# Tuning a nanobody against NirD

The target was NirD, the nitrite reductase small subunit from Ferrimonas.

Target sequence: MSTATVTKQWLDICASDDILIDCGACALVDNQQVAIFRLSSGDWYAIDNHDPIGGANVLSRGLVAEIDGTPTISSPLFRHHFSLQDGHCLQDQTISVATFPIRIDNGRVQLRAQR

Starting nanobody, numbered sequentially rather than by an antibody scheme: QWQLVESGGGLVQAGGSLRLSCTASGFILKSHAIGWYRQTAGNEREWVAFIQPDGDIEYADSVKGRFTISRDNAKNTVYLQMNSLKPEDTAVYYCATAREDTSSSNTLKIYWGQGTPVTVSS

The two are predicted to dock like this:
Amino acid sequence: MSTATVTKQWLDICASDDILIDCGACALVDNQQVAIFRLSSGDWYAIDNHDPIGGANVLSRGLVAEIDGTPTISSPLFRHHFSLQDGHCLQDQTISVATFPIRIDNGRVQLRAQR
Amino acid sequence: QWQLVESGGGLVQAGGSLRLSCTASGFILKSHAIGWYRQTAGNEREWVAFIQPDGDIEYADSVKGRFTISRDNAKNTVYLQMNSLKPEDTAVYYCATAREDTSSSNTLKIYWGQGTPVTVSS
């Protein structure tokens, strides 16, 4: 009998085809806004929607770019970049945003709460 | 050296209008993104509107359709035209811009004006 496993459950969000390639969408997870990105590479990323530099919940409206091999999102406010992989700001290394586990299962986008 | 100064705030009745100004000195305002923010006592500063150098404009949902941001390059000034004002628009309004510090790589500095208070009475 196994299973004293504490699981953070995968939350079903939407169909994967609901999210356009190289575009963001915002999902609400436990009252937290999460920006979800689908890249043309086939990779998926999820980060906090709150831009701590610009002070607004806008990162899902940002532009996807690749900088030195790193996938990034540029904030629509001051156009600074966050790494989609680890959430750090490329223009100010003291600043980062939270990242979230994301997967596609049977055509469904799923997120897990960050910890 | 870089400075932003807001003006045009005041007391207005609900349903009224105000036009705020944000004048820059020490830099060419057209070359930088300029944002309007507002803050009530005890709360975090809230984004309101944003204008990019290329003229792209964004609004917060709470003000879309009521507020209009514009820029006069000859006066080095950004405006916020606020129409159909509501008591919940009462706040101190700030403008802001960002500067990358090229001498200390990987830093951003945000310049804020000192604010212009707006009170909307019911």

All structures and binding effects here came from computation, not from experiment.

## The CDR loops around target Q91, F78 and R79

Assuming the binder acquired E to D at position 100, the complex was predicted to be less stable. This CDR3 glutamate only grazed target Q91, yet shortening it left no reliable binding pose, which so faint a contact did not explain. The starting design remained the template, the best design so far.

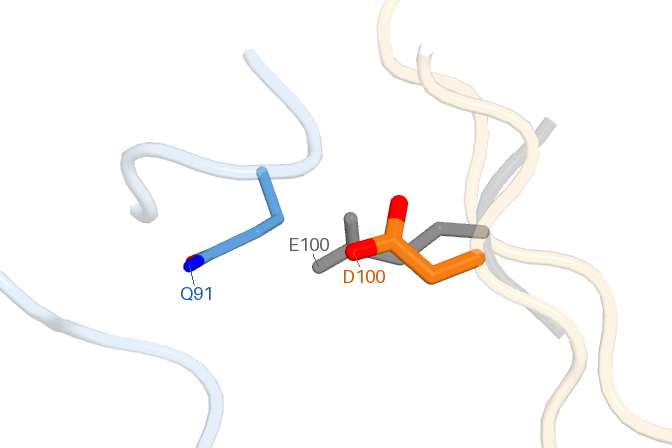
E to D at position 100 near target Q91, laid onto the template's pose, with the old side chain gray, the new one orange and target residues blue. Throughout, dashed lines are the polar contacts of just the one model drawn; only those that persist from model to model count as bonds in the text.

For the mutant carrying F to G at position 50, predicted association was on par with the template, which was kept. Glycine gave up this CDR2 ring's packing against target L77 and F78, and binder Y37 and Q52 lost hydrogen bonds to the target backbone. New contacts may have compensated: binder D61 formed a salt bridge with target R61, and binder E100 settled against target Q91.

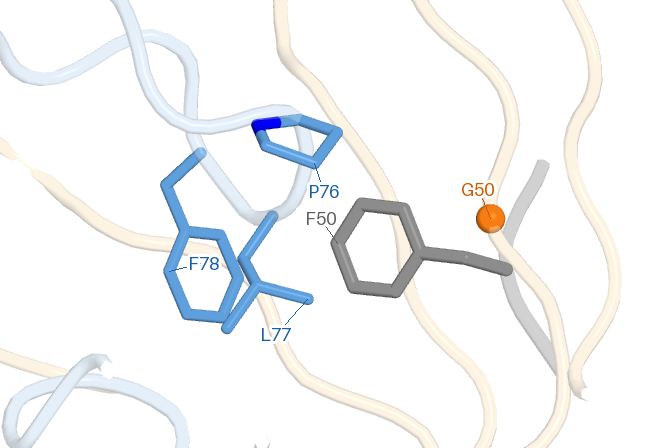
F to G at position 50, beside target P76, L77 and F78.

Following I to W at position 110, the nanobody was expected to bind far more weakly. The CDR3 isoleucine had rested against target I53 and F78, whereas the mutant could not be placed with confidence. Tryptophan is also hydrophobic, but was probably too bulky here.

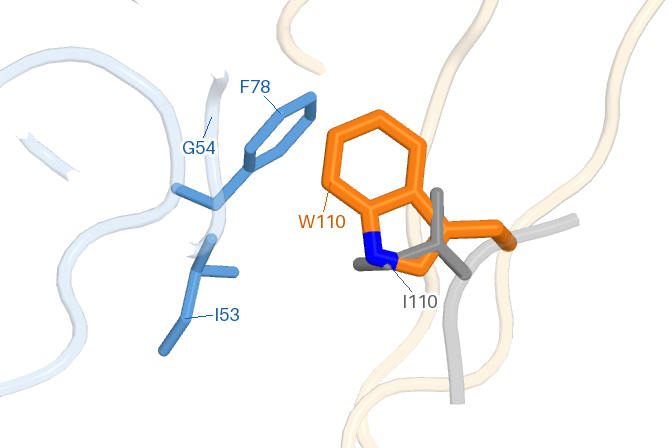
I to W at position 110, with target I53, G54 and F78.

With D to W at position 54, the modelled complex became less stable. The CDR2 aspartate had formed a salt bridge with target R79. A large neutral ring cannot supply that charge pairing, which may be why no dependable pose emerged.

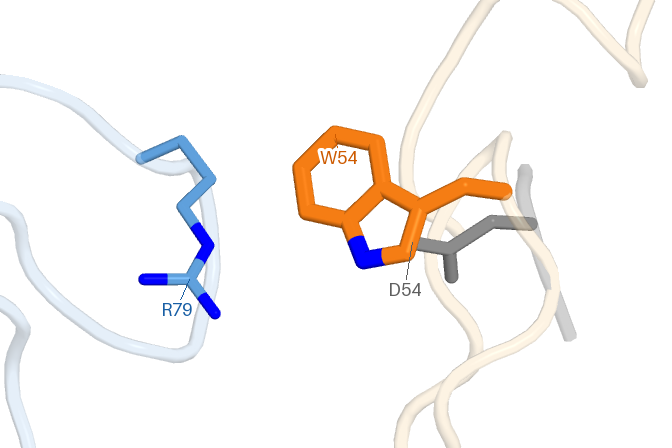
D to W at position 54, next to target R79.

For the binder carrying N to T at position 106, computed association was disfavored relative to the template. This CDR3 asparagine only brushed target Q91, D92 and Q93. The mutant's placement was uncertain, and those light contacts offered no clear reason.

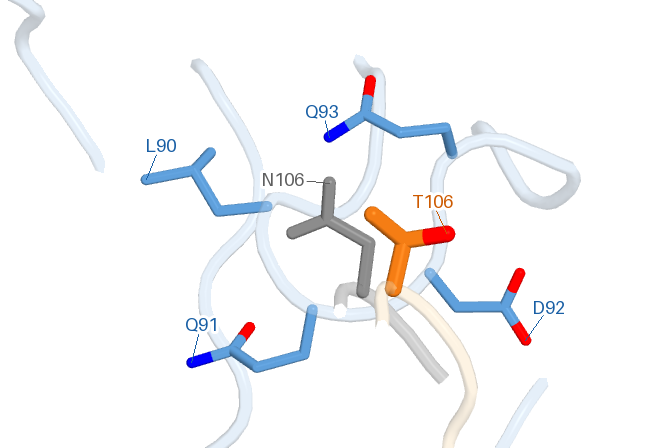
N to T at position 106, near target Q91, D92 and Q93.

After A to P at position 98, predicted binding was much weaker, with no trustworthy pose. The small CDR3 alanine had sat against target F78. Proline restricts the backbone and removes its amide hydrogen, so it may have distorted the base of the loop.

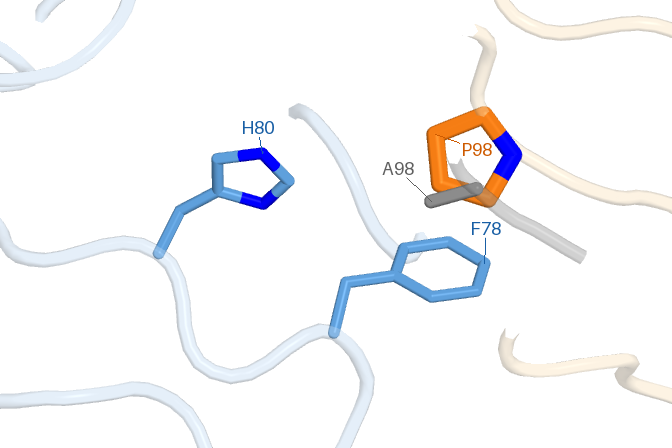
A to P at position 98, with target F78 and H80.

Once the binder acquired A to P at position 33, the complex was predicted to be more stable. In CDR1, alanine had scarcely reached target L77 and F78, while proline packed against F78. Its compact ring plausibly filled a small gap beside the aromatic side chain. This mutant became the template.

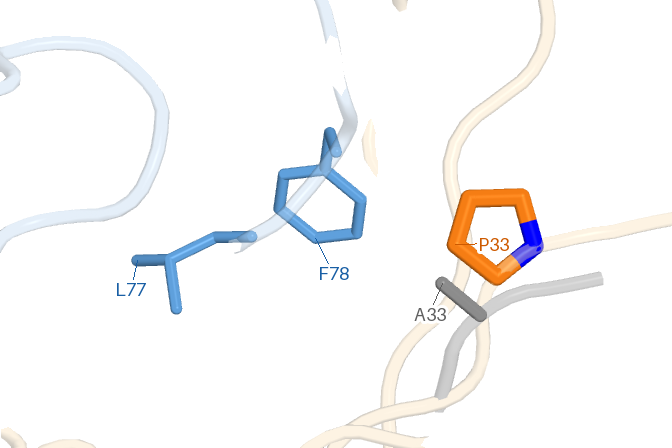
A to P at position 33, beside target L77 and F78.

## CDR3 beside target H80 and D92

For the mutant carrying L to F at position 108, modelled association was strongly disfavored relative to the new template. Leucine had nestled among target I53, H80 and Q91, with a backbone hydrogen bond to target D92. Phenylalanine yielded no convincing pose, suggesting that a broad, rigid ring did not fit.

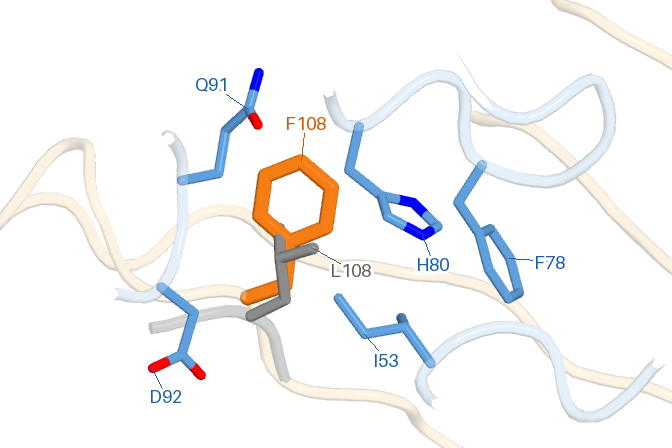
L to F at position 108, among target I53, H80, Q91 and D92.

Following L to I at position 108, the nanobody was predicted to bind about as strongly as before. Isoleucine kept the hydrogen bond and the packing against target H80 and Q91, while trading I53 for D92. Binder E100 gained packing and a hydrogen bond with target H80, but binder N106 lost its backbone hydrogen bond to target Q93. These changes apparently balanced, and the template retained leucine.

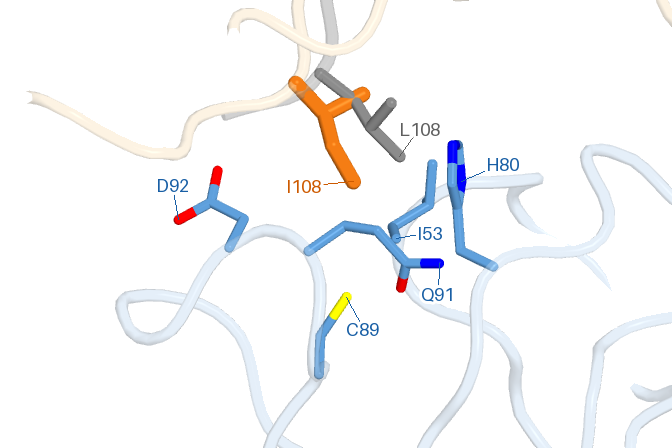
L to I at position 108, among target I53, H80, Q91 and D92.

When A to P at position 98 was added to the template containing P33, the computed complex was far less stable. Alanine's contact with target F78 again gave way to an unresolved pose, so the CDR1 substitution had not made this proline tolerable.

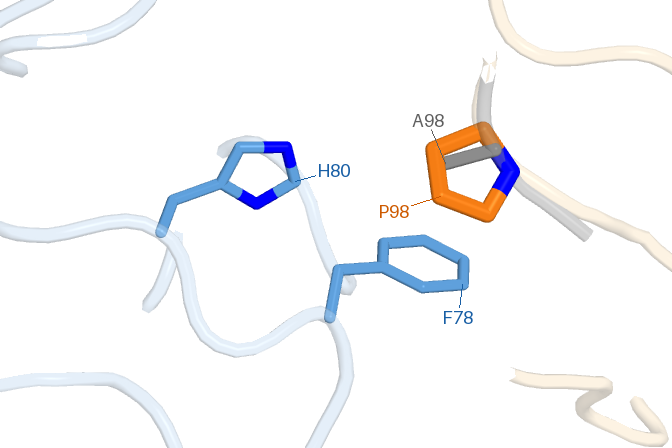
A to P at position 98, near target F78 and H80.

For the binder carrying T to R at position 107, predicted association was favored over the template. Threonine had leaned on target D92, whereas the longer arginine reached target T94, and binder P33 gained contact with target R79. A positive charge near the acidic D92 may also have helped. R107 joined P33 in the template.

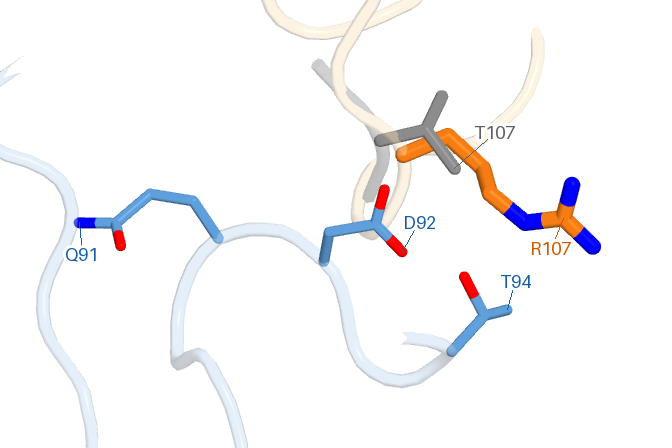
T to R at position 107, with target Q91, D92 and T94.

## Facing the target loop from P76 to R79

Following P to V at position 33, binding was expected to be far weaker. Valine still met target F78 but lacked proline's contact with R79. Binder W47 and F50 lost their packing against target V58 and F78 respectively, and binder Q52 lost its hydrogen bond to the target L77 backbone. Q52 gained a hydrogen bond to target R79, and binder E58 packed against target R61, but apparently neither made up the loss. The branched side chain may have shifted the surrounding fit.

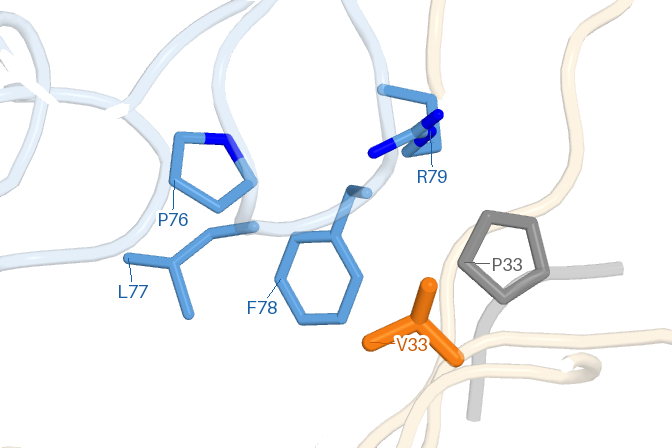
P to V at position 33, facing target P76, L77, F78 and R79.

Assuming the binder acquired A to V at position 96, the complex was predicted to be about as stable as before. Both residues touched target F78 from the start of CDR3. The extra bulk brought no new contact, and the substitution was not carried forward.

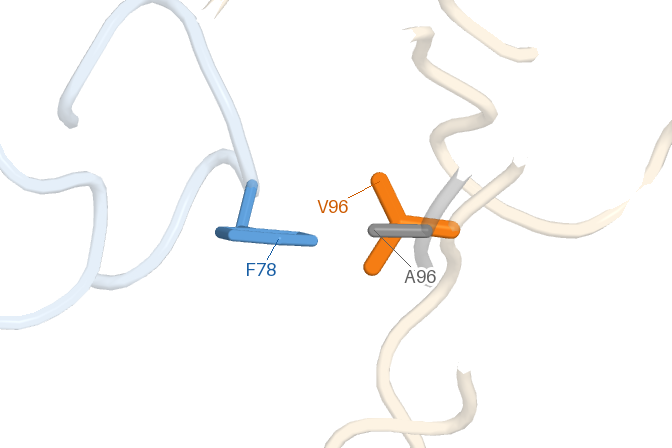
A to V at position 96, beside target F78.

For the mutant carrying P to Y at position 33, computed association was heavily disfavored. Proline had fitted against target F78 and R79, but tyrosine left the binder without a credible pose. Its large ring probably crowded the target loop.

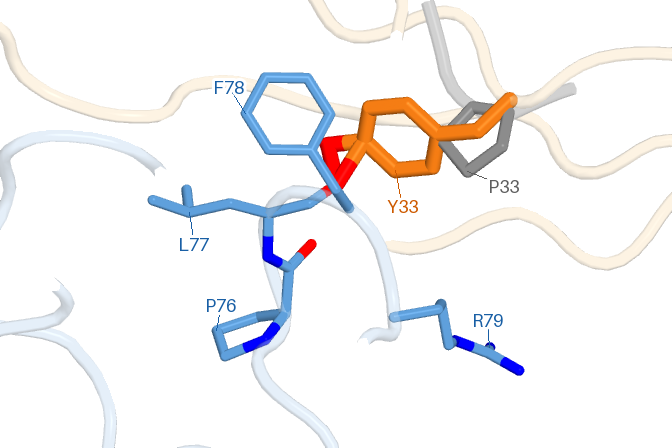
P to Y at position 33, facing target P76, L77, F78 and R79.

Following Q to H at position 52, the nanobody was predicted to bind more strongly. The CDR2 glutamine had hydrogen-bonded to the backbone of target P76 and L77 and lain against R79. Histidine preserved all of this and added a hydrogen bond to R79, perhaps because its ring held donor and acceptor nitrogens in a suitable geometry. H52 entered the template.

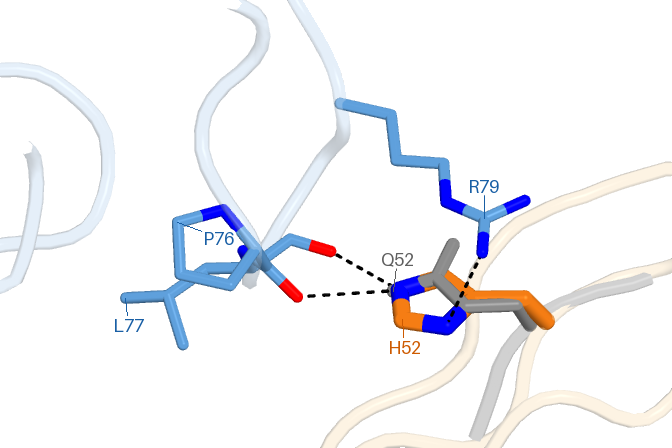
Q to H at position 52, with target P76, L77 and R79.

With H to Y at position 52, the modelled complex became far less stable. Tyrosine kept the hydrogen bonds to the target backbone and packed against L77 and R79, but lost the hydrogen bond to R79. Binder W47 also parted from target V58, and binder E58 from target P76, suggesting that the longer ring displaced neighboring parts of the interface.

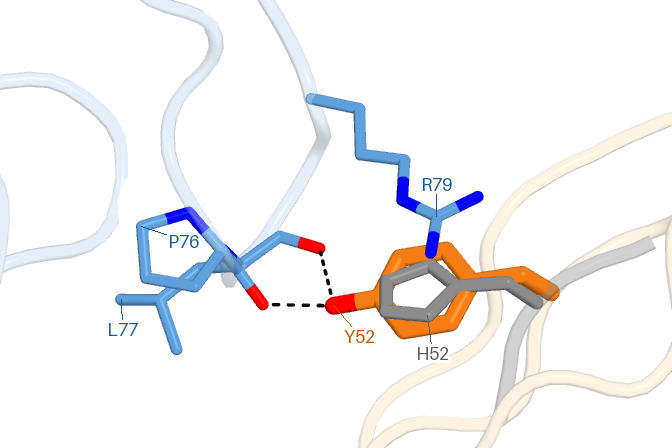
H to Y at position 52, with target P76, L77 and R79.

## The interface as a whole

The best design combined A to P at position 33, Q to H at position 52 and T to R at position 107. It had a confidently modelled interface and was predicted to bind far better than the starting nanobody.

Final sequence: QWQLVESGGGLVQAGGSLRLSCTASGFILKSHPIGWYRQTAGNEREWVAFIHPDGDIEYADSVKGRFTISRDNAKNTVYLQMNSLKPEDTAVYYCATAREDTSSSNRLKIYWGQGTPVTVSS

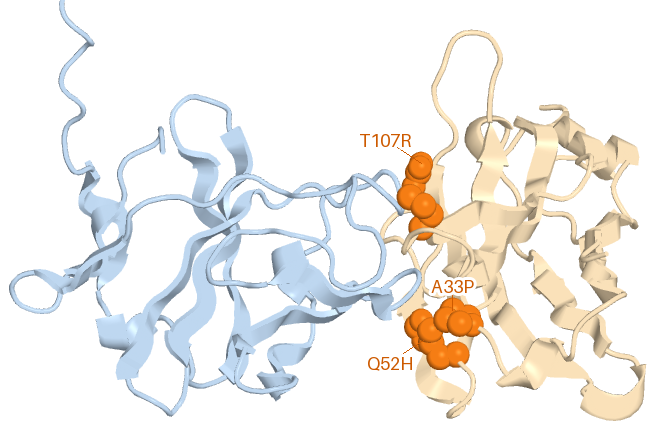
The final complex, with the target pale blue, the binder pale orange and side chains that differ from the start as orange spheres.

The predictions favored a close hydrophobic fit around target F78, supplied by binder P33, Y37, F50, A96, A98 and I110, although glycine at 50 and valine at 96 were each tolerated. Nearby, framework W47 covered target A56, V58 and L77. Binder position 108 suited a medium aliphatic side chain, leucine or isoleucine, against target H80 and Q91.

Around that core, the favored design matched the target's polar groups. Binder H52 hydrogen-bonded to the target's loop backbone and R79, the acidic D54 and D56 paired with target R79, and E58 paired with target R61. In the final model, binder R107 formed a salt bridge with target D92 and a hydrogen bond with T94.

The predictions argued against large aromatic replacements at binder positions 33, 52, 54, 108 and 110, and against valine at 33, proline at 98, aspartate at 100 and threonine at 106. Overall, they favored snug packing around target F78, with complementary charges and hydrogen bonds at its edges.